Scientist: The target is a winged helix family transcriptional regulator from Chloroflexota, possibly just one domain: MSSDDTSGLKISNVTIDREGRQVYCCGQPVELTWLQFNLLVYLCDNANRVCFYDELLEHAWHYDPDPGDWPIVRLAISRLRKSFQDCLNCKGVSLQIRTVRQIGYSVQISKSSQTGNM

The starting nanobody, numbered sequentially: QVQLQESGGGLVQPGGSLRLSCAASGDTSSIDFVGWYRQAPGHQRELVAVKYASGSILYTESVKGRFTISRDNARKMVYLQMNSLKPEDTAVYYCNAVTLVPEDDDLEAYRYWGQGTQVTVSS

Predicted complex (target, then binder):
Amino acid sequence: MSSDDTSGLKISNVTIDREGRQVYCCGQPVELTWLQFNLLVYLCDNANRVCFYDELLEHAWHYDPDPGDWPIVRLAISRLRKSFQDCLNCKGVSLQIRTVRQIGYSVQISKSSQTGNM
Amino acid sequence: QVQLQESGGGLVQPGGSLRLSCAASGDTSSIDFVGWYRQAPGHQRELVAVKYASGSILYTESVKGRFTISRDNARKMVYLQMNSLKPEDTAVYYCNAVTLVPEDDDLEAYRYWGQGTQVTVSS
């Protein structure tokens, strides 16, 4: 079936089971806390664009935006990166969480189609 | 270098509407996203709305359903339509543009700002 074909934004070596709240990388489970799962899902749903600090606080923590809470986001991202450490060593494109200083974070995923990348 | 200039601010009654405009000039072809921030006296500058080159849009919660960001690439304009204005919307509104450049494992942000336009919602 090719209907899911399309040019959606995907993390090629990472699978997210939303109902089971389970993440796999190259077939291996990745242990995430409730918060880490929420943060990852939000970042992946908004892949290839920067997600602002206040956006992340509001949608993953359900906090009112406050720059005093930005360190909470930084710590969570650091821990999320650590949870994917072994994933970075498997074949293929891995999850990459890039920092955009003073703005937020972006998950980078290869695009499935053609106009932007070539 | 990108230069931005806002216009369209003014005095309006609660419940009223204003449309802010932002004219962009210079090298605008590489802008990754544009947006609007606002700053009320005694407060930090806060994000209002972002429009990404991809077409995605982000609003801060307090303005959802009332404000609409749009962009006219041919005219190099960014707009903020503000409806159902409230006294708490009173602020200086700033147009913002950001270009992202890959830098090793991170993205370097080049941020450009306008000089701001005052919006006052009288109670």
């Amino acid at each position: 079936m090719s209907s899911d074909d399309t040019s959606g934004l995907k993390i090629s070596n990472v699978t997210i089971d939303r109902e089971g709240r389970q993440v796999y990388c190259c077939g291996q489970p990745v242990e995430l806390t409730w918060l880490q799962f929420n943060l990852l899902v939000y970042l992946c749903d908004n892949a290839n664009r920067v997600c602002f600090y206040d956006e992340l606080l509001e949608h993953a923590w359900h906090y009112d935006p406050d720059p005093g809470d930005w360190p909470i986001v930084r710590l969570a991202i650091s821990r999320l990166r650590k949870s994917f450490q072994d994933c970075l060593n498997c074949k293929g494109v891995s999850l990459q969480i890039r920092t955009v200083r003073q703005i937020g974070y972006s998950v980078q995923i290869s695009k499935s189609s053609q106009t932007g990348n070539m | 270098q990108v230069q931005l200039q806002e216009s369209g601010g003014g005095l309006v009654q609660p419940g009223g509407s204003l449309r802010l405009s932002c004219a962009a000039s210079g090298d605008t072809s590489s802008i990754d996203f544009v947006g609007w921030y606002r700053q009320a006296p005694g407060h930090q500058r806060e994000l209002v709305a972002v429009k990404y080159a991809s077409g995605s849009i982000l609003y801060t919660e307090s303005v959802k359903g009332r404000f609409t960001i749009s962009r006219d690439n041919a005219r190099k304009m960014v707009y903020l339509q503000m409806n159902s204005l409230k006294p708490e919307d009173t602020a200086v509104y700033y147009c913002n543009a950001v270009t992202l450049v890959p830098e090793d494992d991170d993205l370097e942000a080049y941020r450009y700002w306008g000089q701001g336009t005052q919006v006052t919602v009288s109670s």

Colleague: All structures and binding changes here are computed predictions, not measurements.

Scientist: What does the nanobody edit Arg111→Leu do? That CDR3 arginine rests against target Ile103.

Colleague: The modelled interface improves, making this variant the template. Leu111 only grazes target Gln102, but binder Leu107 gains a backbone hydrogen bond with target Arg101. Shedding positive charge near an arginine-rich stretch may help.

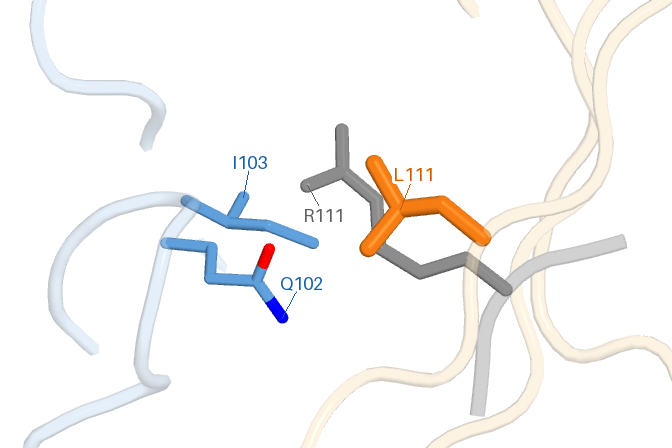
Arg111→Leu near target Gln102 and Ile103, with the old side chain gray, the new one orange and target residues blue. Throughout, dashed lines are the polar contacts of just the one model drawn; the text counts only contacts that most of the models share.

Scientist: And Ser54→Asp, at a CDR2 position without lasting target contact?

Colleague: The prediction is essentially unchanged, so the template stays. The aspartate finds no partner either.

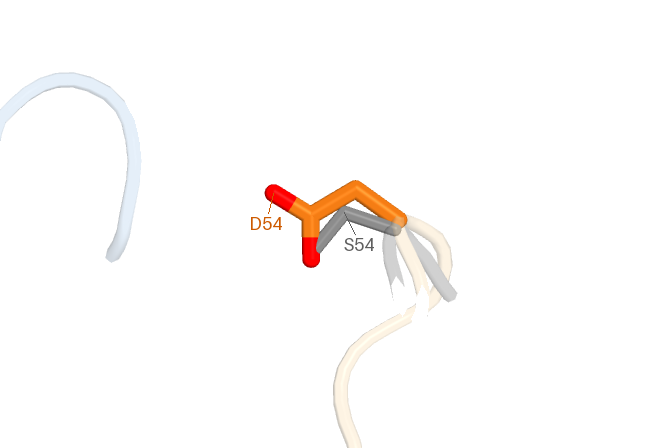
Ser54→Asp, with no target residue close enough to draw.

Scientist: What about Pro102→Gln, Asp106→Ser and Leu107→Asn in CDR3? The proline brushes target Arg98, and the aspartate's backbone bonds to it. The leucine lies against target Arg98 and Val100, pairing backbones with Thr99 and Arg101.

Colleague: The calculation strongly disfavors them, yielding no reliable binding arrangement. Together they may unsettle the loop's pairing with the target strand, though no edit can be singled out.

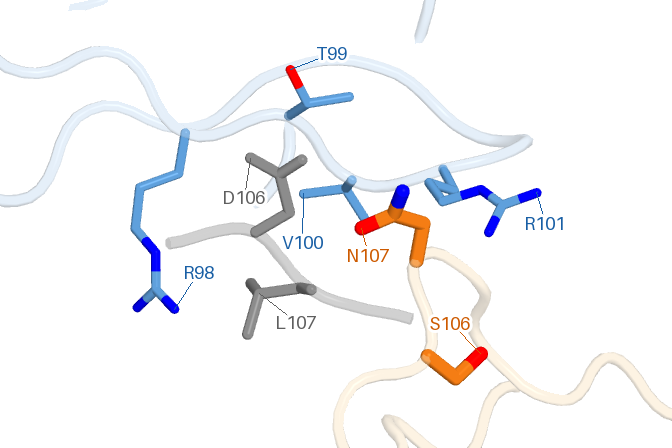
Leu107→Asn and Asp106→Ser, laid onto the template's pose, beside target Arg98, Thr99, Val100 and Arg101.

Scientist: How do Phe33→Asp, Val50→Glu and Tyr52→Asp fare? Phe33 in CDR1 covers target Val50, Phe52 and Ile103. In CDR2, Val50 meets target Phe52, and Tyr52 hydrogen-bonds to target Arg49 and the Val50 backbone.

Colleague: They come out far behind in the prediction, with no dependable placement. Burying acids against a largely hydrophobic patch probably costs too much lost hydration.

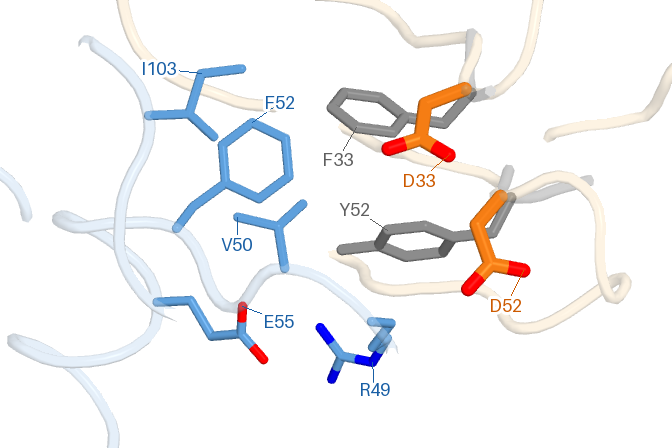
Tyr52→Asp and Phe33→Asp, laid onto the template's pose, near target Arg49, Val50, Phe52 and Ile103.

Scientist: Asp105 in CDR3 hydrogen-bonds to target Arg98 through its backbone. What happens with Asp105→Gly?

Colleague: Predicted binding holds level, and the template stands. Glycine keeps that bond, suggesting the acidic side chain is dispensable.

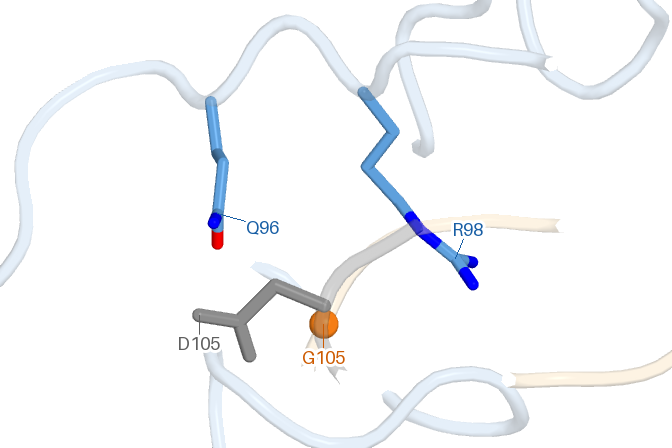
Asp105→Gly beside target Gln96 and Arg98.

Scientist: And Leu107→Gln alone, where leucine leans on target Arg98 and Val100 and pairs with the target's backbone?

Colleague: The calculation shows no real preference, so leucine stays. Glutamine preserves those contacts, and binder Glu103 gains a salt bridge with target Arg101. A polar side chain apparently serves if it is long enough to lie along the strand.

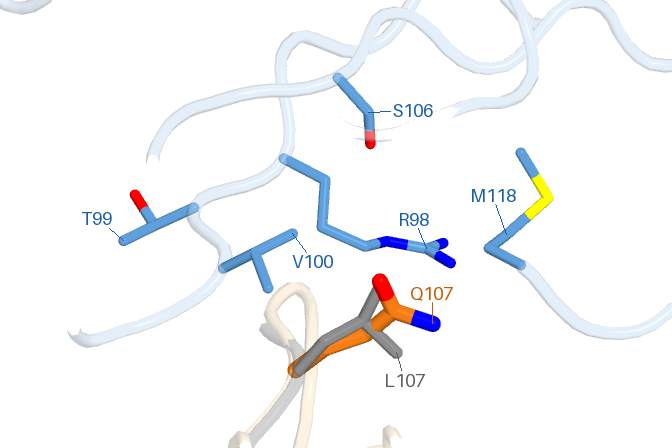
Leu107→Gln against target Arg98, Thr99 and Val100.

Scientist: What of Phe33→Ile, Leu58→Arg and Asp104→Phe? Phe33 covers the hydrophobic patch, Leu58 in CDR2 touches target Phe52 and Glu55, and Asp104 skims target Arg98.

Colleague: The modelled interaction gets weaker, so they are dropped. Ile33 reaches only target Phe52, and Phe104 hardly meets Arg98. Arg58 forms a salt bridge with target Glu55 but sits near Arg49, where repulsion may offset it. Framework contacts with target Phe52 and Glu58 also disappear. Blame can't be assigned to one edit.

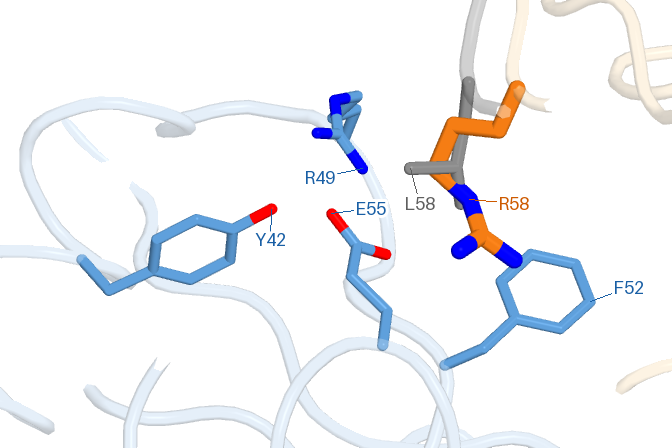
Leu58→Arg among target Arg49, Phe52 and Glu55.

Scientist: Back at the backbone bond to target Arg98, what does Asp105→Tyr do?

Colleague: It is predicted to impair binding severely. The bond is lost, as are the contacts of binder Thr60 and Glu61 with target Glu58. Since glycine is tolerated, the bulky ring may be displacing the loop and shifting the nanobody.

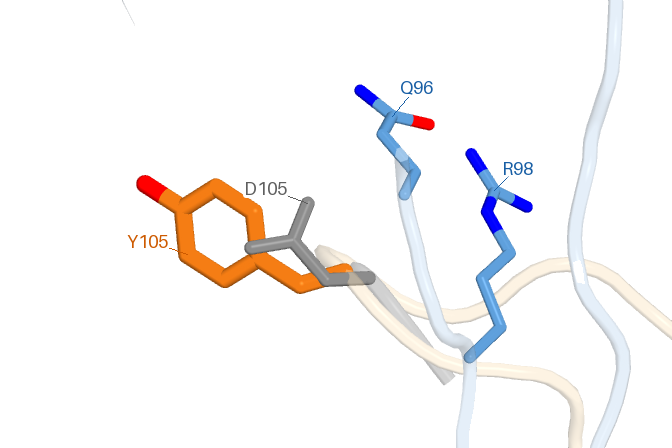
Asp105→Tyr beside target Gln96 and Arg98.

Scientist: How about Asp104→Gly with Leu107→Phe? The aspartate just brushes target Arg98, while the leucine sits on Arg98 and Val100.

Colleague: This pair is favored by the calculation and becomes the template. Gly104 makes no lasting contact, Phe107 retains the packing and backbone pairing, and binder Leu100 now reaches target Val100. The ring may cover the strand better, or glycine may relax the loop; their effects aren't separated.

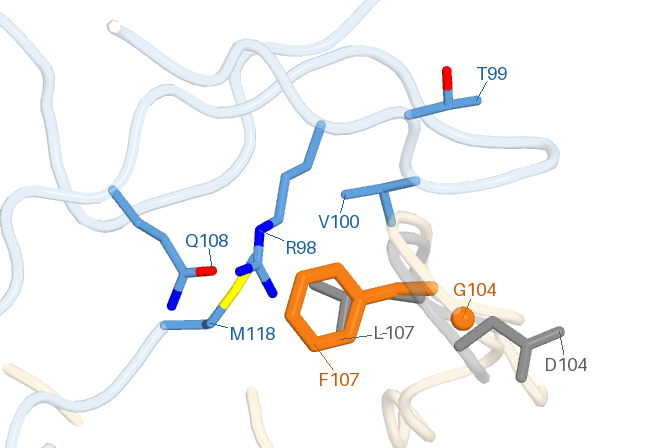
Leu107→Phe and Asp104→Gly near target Arg98, Thr99 and Val100.

Scientist: Neither Pro102 nor Glu103 in CDR3 steadily touches the target. What do Pro102→Asp and Glu103→Asp give?

Colleague: Much the same predicted binding, so neither is kept. They form salt bridges with target Arg98 and Arg101 respectively, while binder Asp106 loses its hydrogen bond to the target's Thr99 backbone. Exposed charge pairs often gain little because water competes.

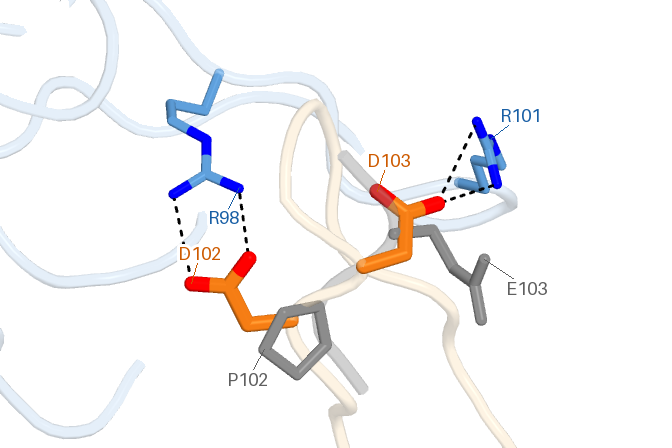
Pro102→Asp and Glu103→Asp with target Arg98 and Arg101.

Scientist: And Ser56→Glu, where the CDR2 serine only grazes target Arg49?

Colleague: The modelled interface neither improves nor deteriorates appreciably, leaving the template as it is. Glutamate forms a salt bridge with Arg49, but that alone seems to add little.

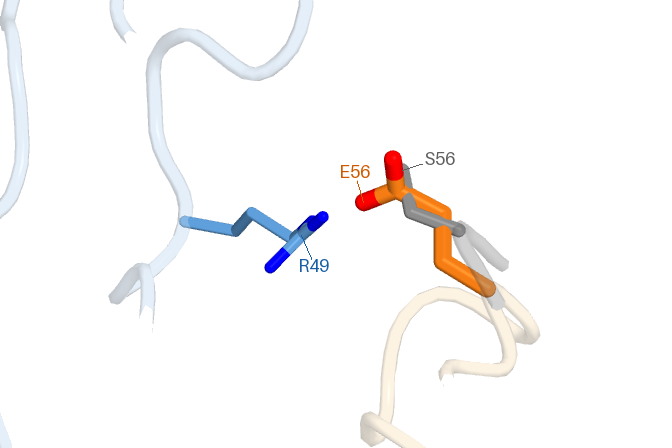
Ser56→Glu beside target Arg49.

Scientist: What follows from Ala53→Tyr, Leu58→Met and Leu100→Asp? Ala53 in CDR2 has no regular partner, Leu58 contacts target Phe52 and Glu55, and Leu100 touches target Val100.

Colleague: The modelled interface deteriorates sharply, and no trustworthy complex emerges. A charge against target Val100 is a plausible cause, but the other edits could contribute.

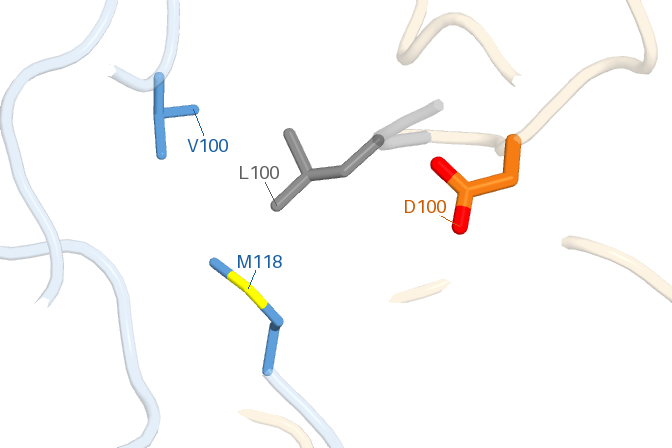
Leu100→Asp, laid onto the template's pose, near target Val100 and Met118.

Scientist: And Phe33→Gly, Leu100→Thr and Phe107→Thr? Phe33 sits on target Val50, Phe52 and Ile103, and the other two share target Val100.

Colleague: That variant falls far behind in the prediction, its position on the target uncertain. Shrinking these side chains together probably strips too much hydrophobic cover from both regions.

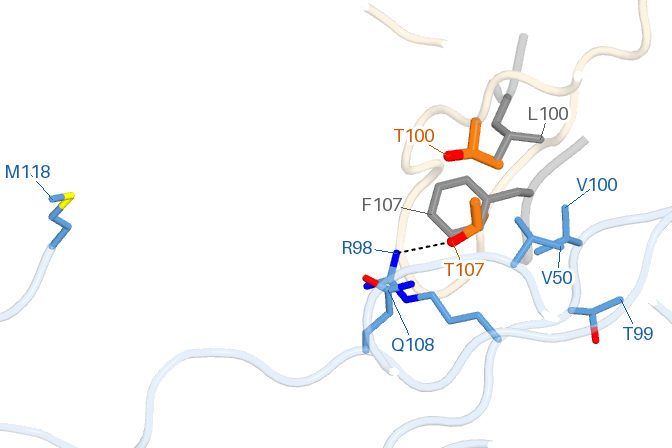
Phe107→Thr and Leu100→Thr near target Arg98, Thr99 and Val100.

Scientist: What about Pro102→Asp with Asp105→Glu? In this template the proline stays clear of the target, and the aspartate only skims target Arg98.

Colleague: The calculation rates it about even, so it isn't adopted. Asp102 forms a salt bridge with Arg98 and the Glu105 backbone bonds to it, but binder Asp106 again loses its bond to target Thr99. Those changes may cancel.

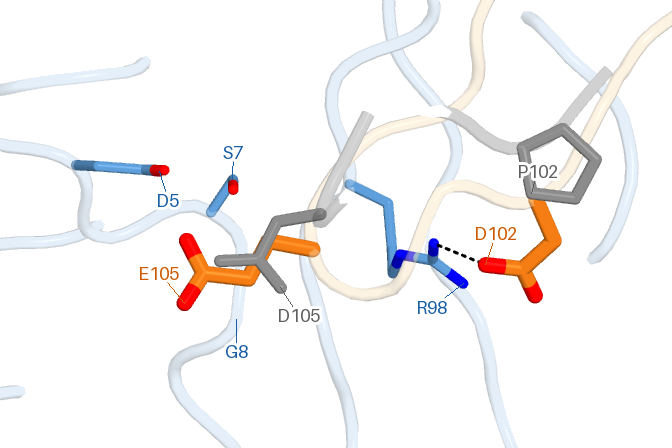
Asp105→Glu and Pro102→Asp near target Arg98.

Scientist: How do Phe33→Ile, Ser56→Glu and Thr99→Ile do together? Phe33 spans the hydrophobic patch, Ser56 brushes target Arg49, and Thr99 in CDR3 lacks a steady contact.

Colleague: The modelled interaction gets stronger, and this becomes the template. Ile33 keeps only target Phe52, but binder Val98 now meets target Ile103, while binder Leu100 leaves Val100. Glu56 lies against target Arg49 in a salt bridge, and Ile99 still has no steady partner. Glu56 alone was neutral and Ile33 appeared in a disfavored variant, so the gain may depend on the combination or on Ile99 shaping the loop. The contacts don't settle it.

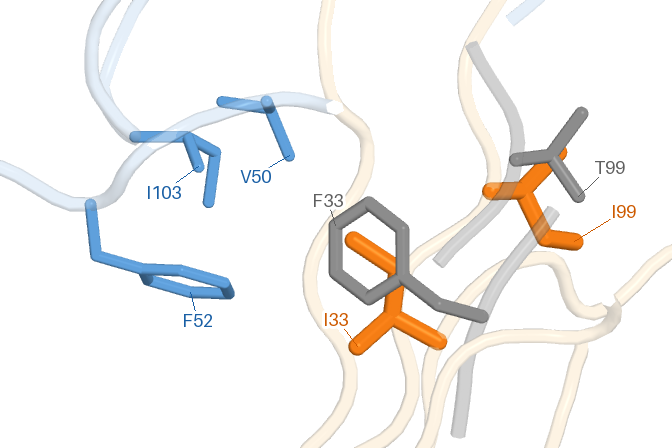
Phe33→Ile and Thr99→Ile near target Val50, Phe52 and Ile103.

Scientist: Which design is best overall?

Colleague: That one, carrying Phe33→Ile, Ser56→Glu, Thr99→Ile, Asp104→Gly, Leu107→Phe and Arg111→Leu. It is predicted to bind far better than the start, with a confidently modelled interface: QVQLQESGGGLVQPGGSLRLSCAASGDTSSIDIVGWYRQAPGHQRELVAVKYASGEILYTESVKGRFTISRDNARKMVYLQMNSLKPEDTAVYYCNAVILVPEGDDFEAYLYWGQGTQVTVSS

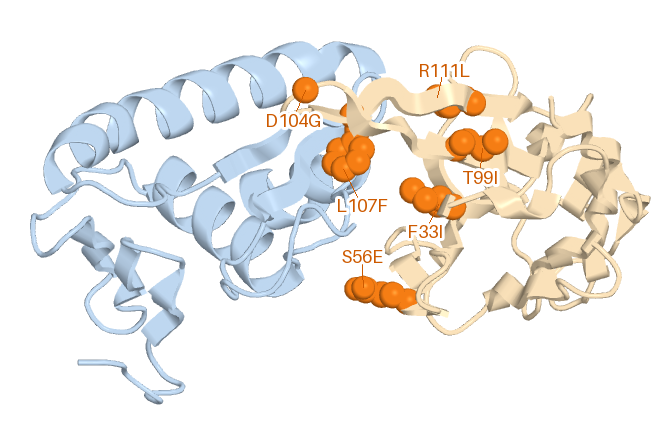
The final complex, with the target pale blue, the binder pale orange and side chains differing from the start as orange spheres.

Scientist: So what does this target want from a binder?

Colleague: The predictions favor hydrophobic cover for target Phe52, from binder Ile33, Leu47, Val50 and Tyr52, and for target Ile103, from Val98, Ala109 and Leu111. Binder Tyr52 also hydrogen-bonds to target Arg49 and the Val50 backbone, while Thr60 and Glu61 hold target Glu58.

They also favor a CDR3 that pairs backbones with target Thr99 and Arg101, with a sizeable side chain at binder position 107 lying over Arg98 and Val100. Phenylalanine appears in the best design, though leucine and glutamine also fit. Acids suit the surroundings of the target's arginines, but extra salt bridges alone bring little predicted gain.

The calculations argue against tyrosine at binder position 105, arginine at 111, and combined edits that put acids on the hydrophobic surfaces or shrink the side chains covering them.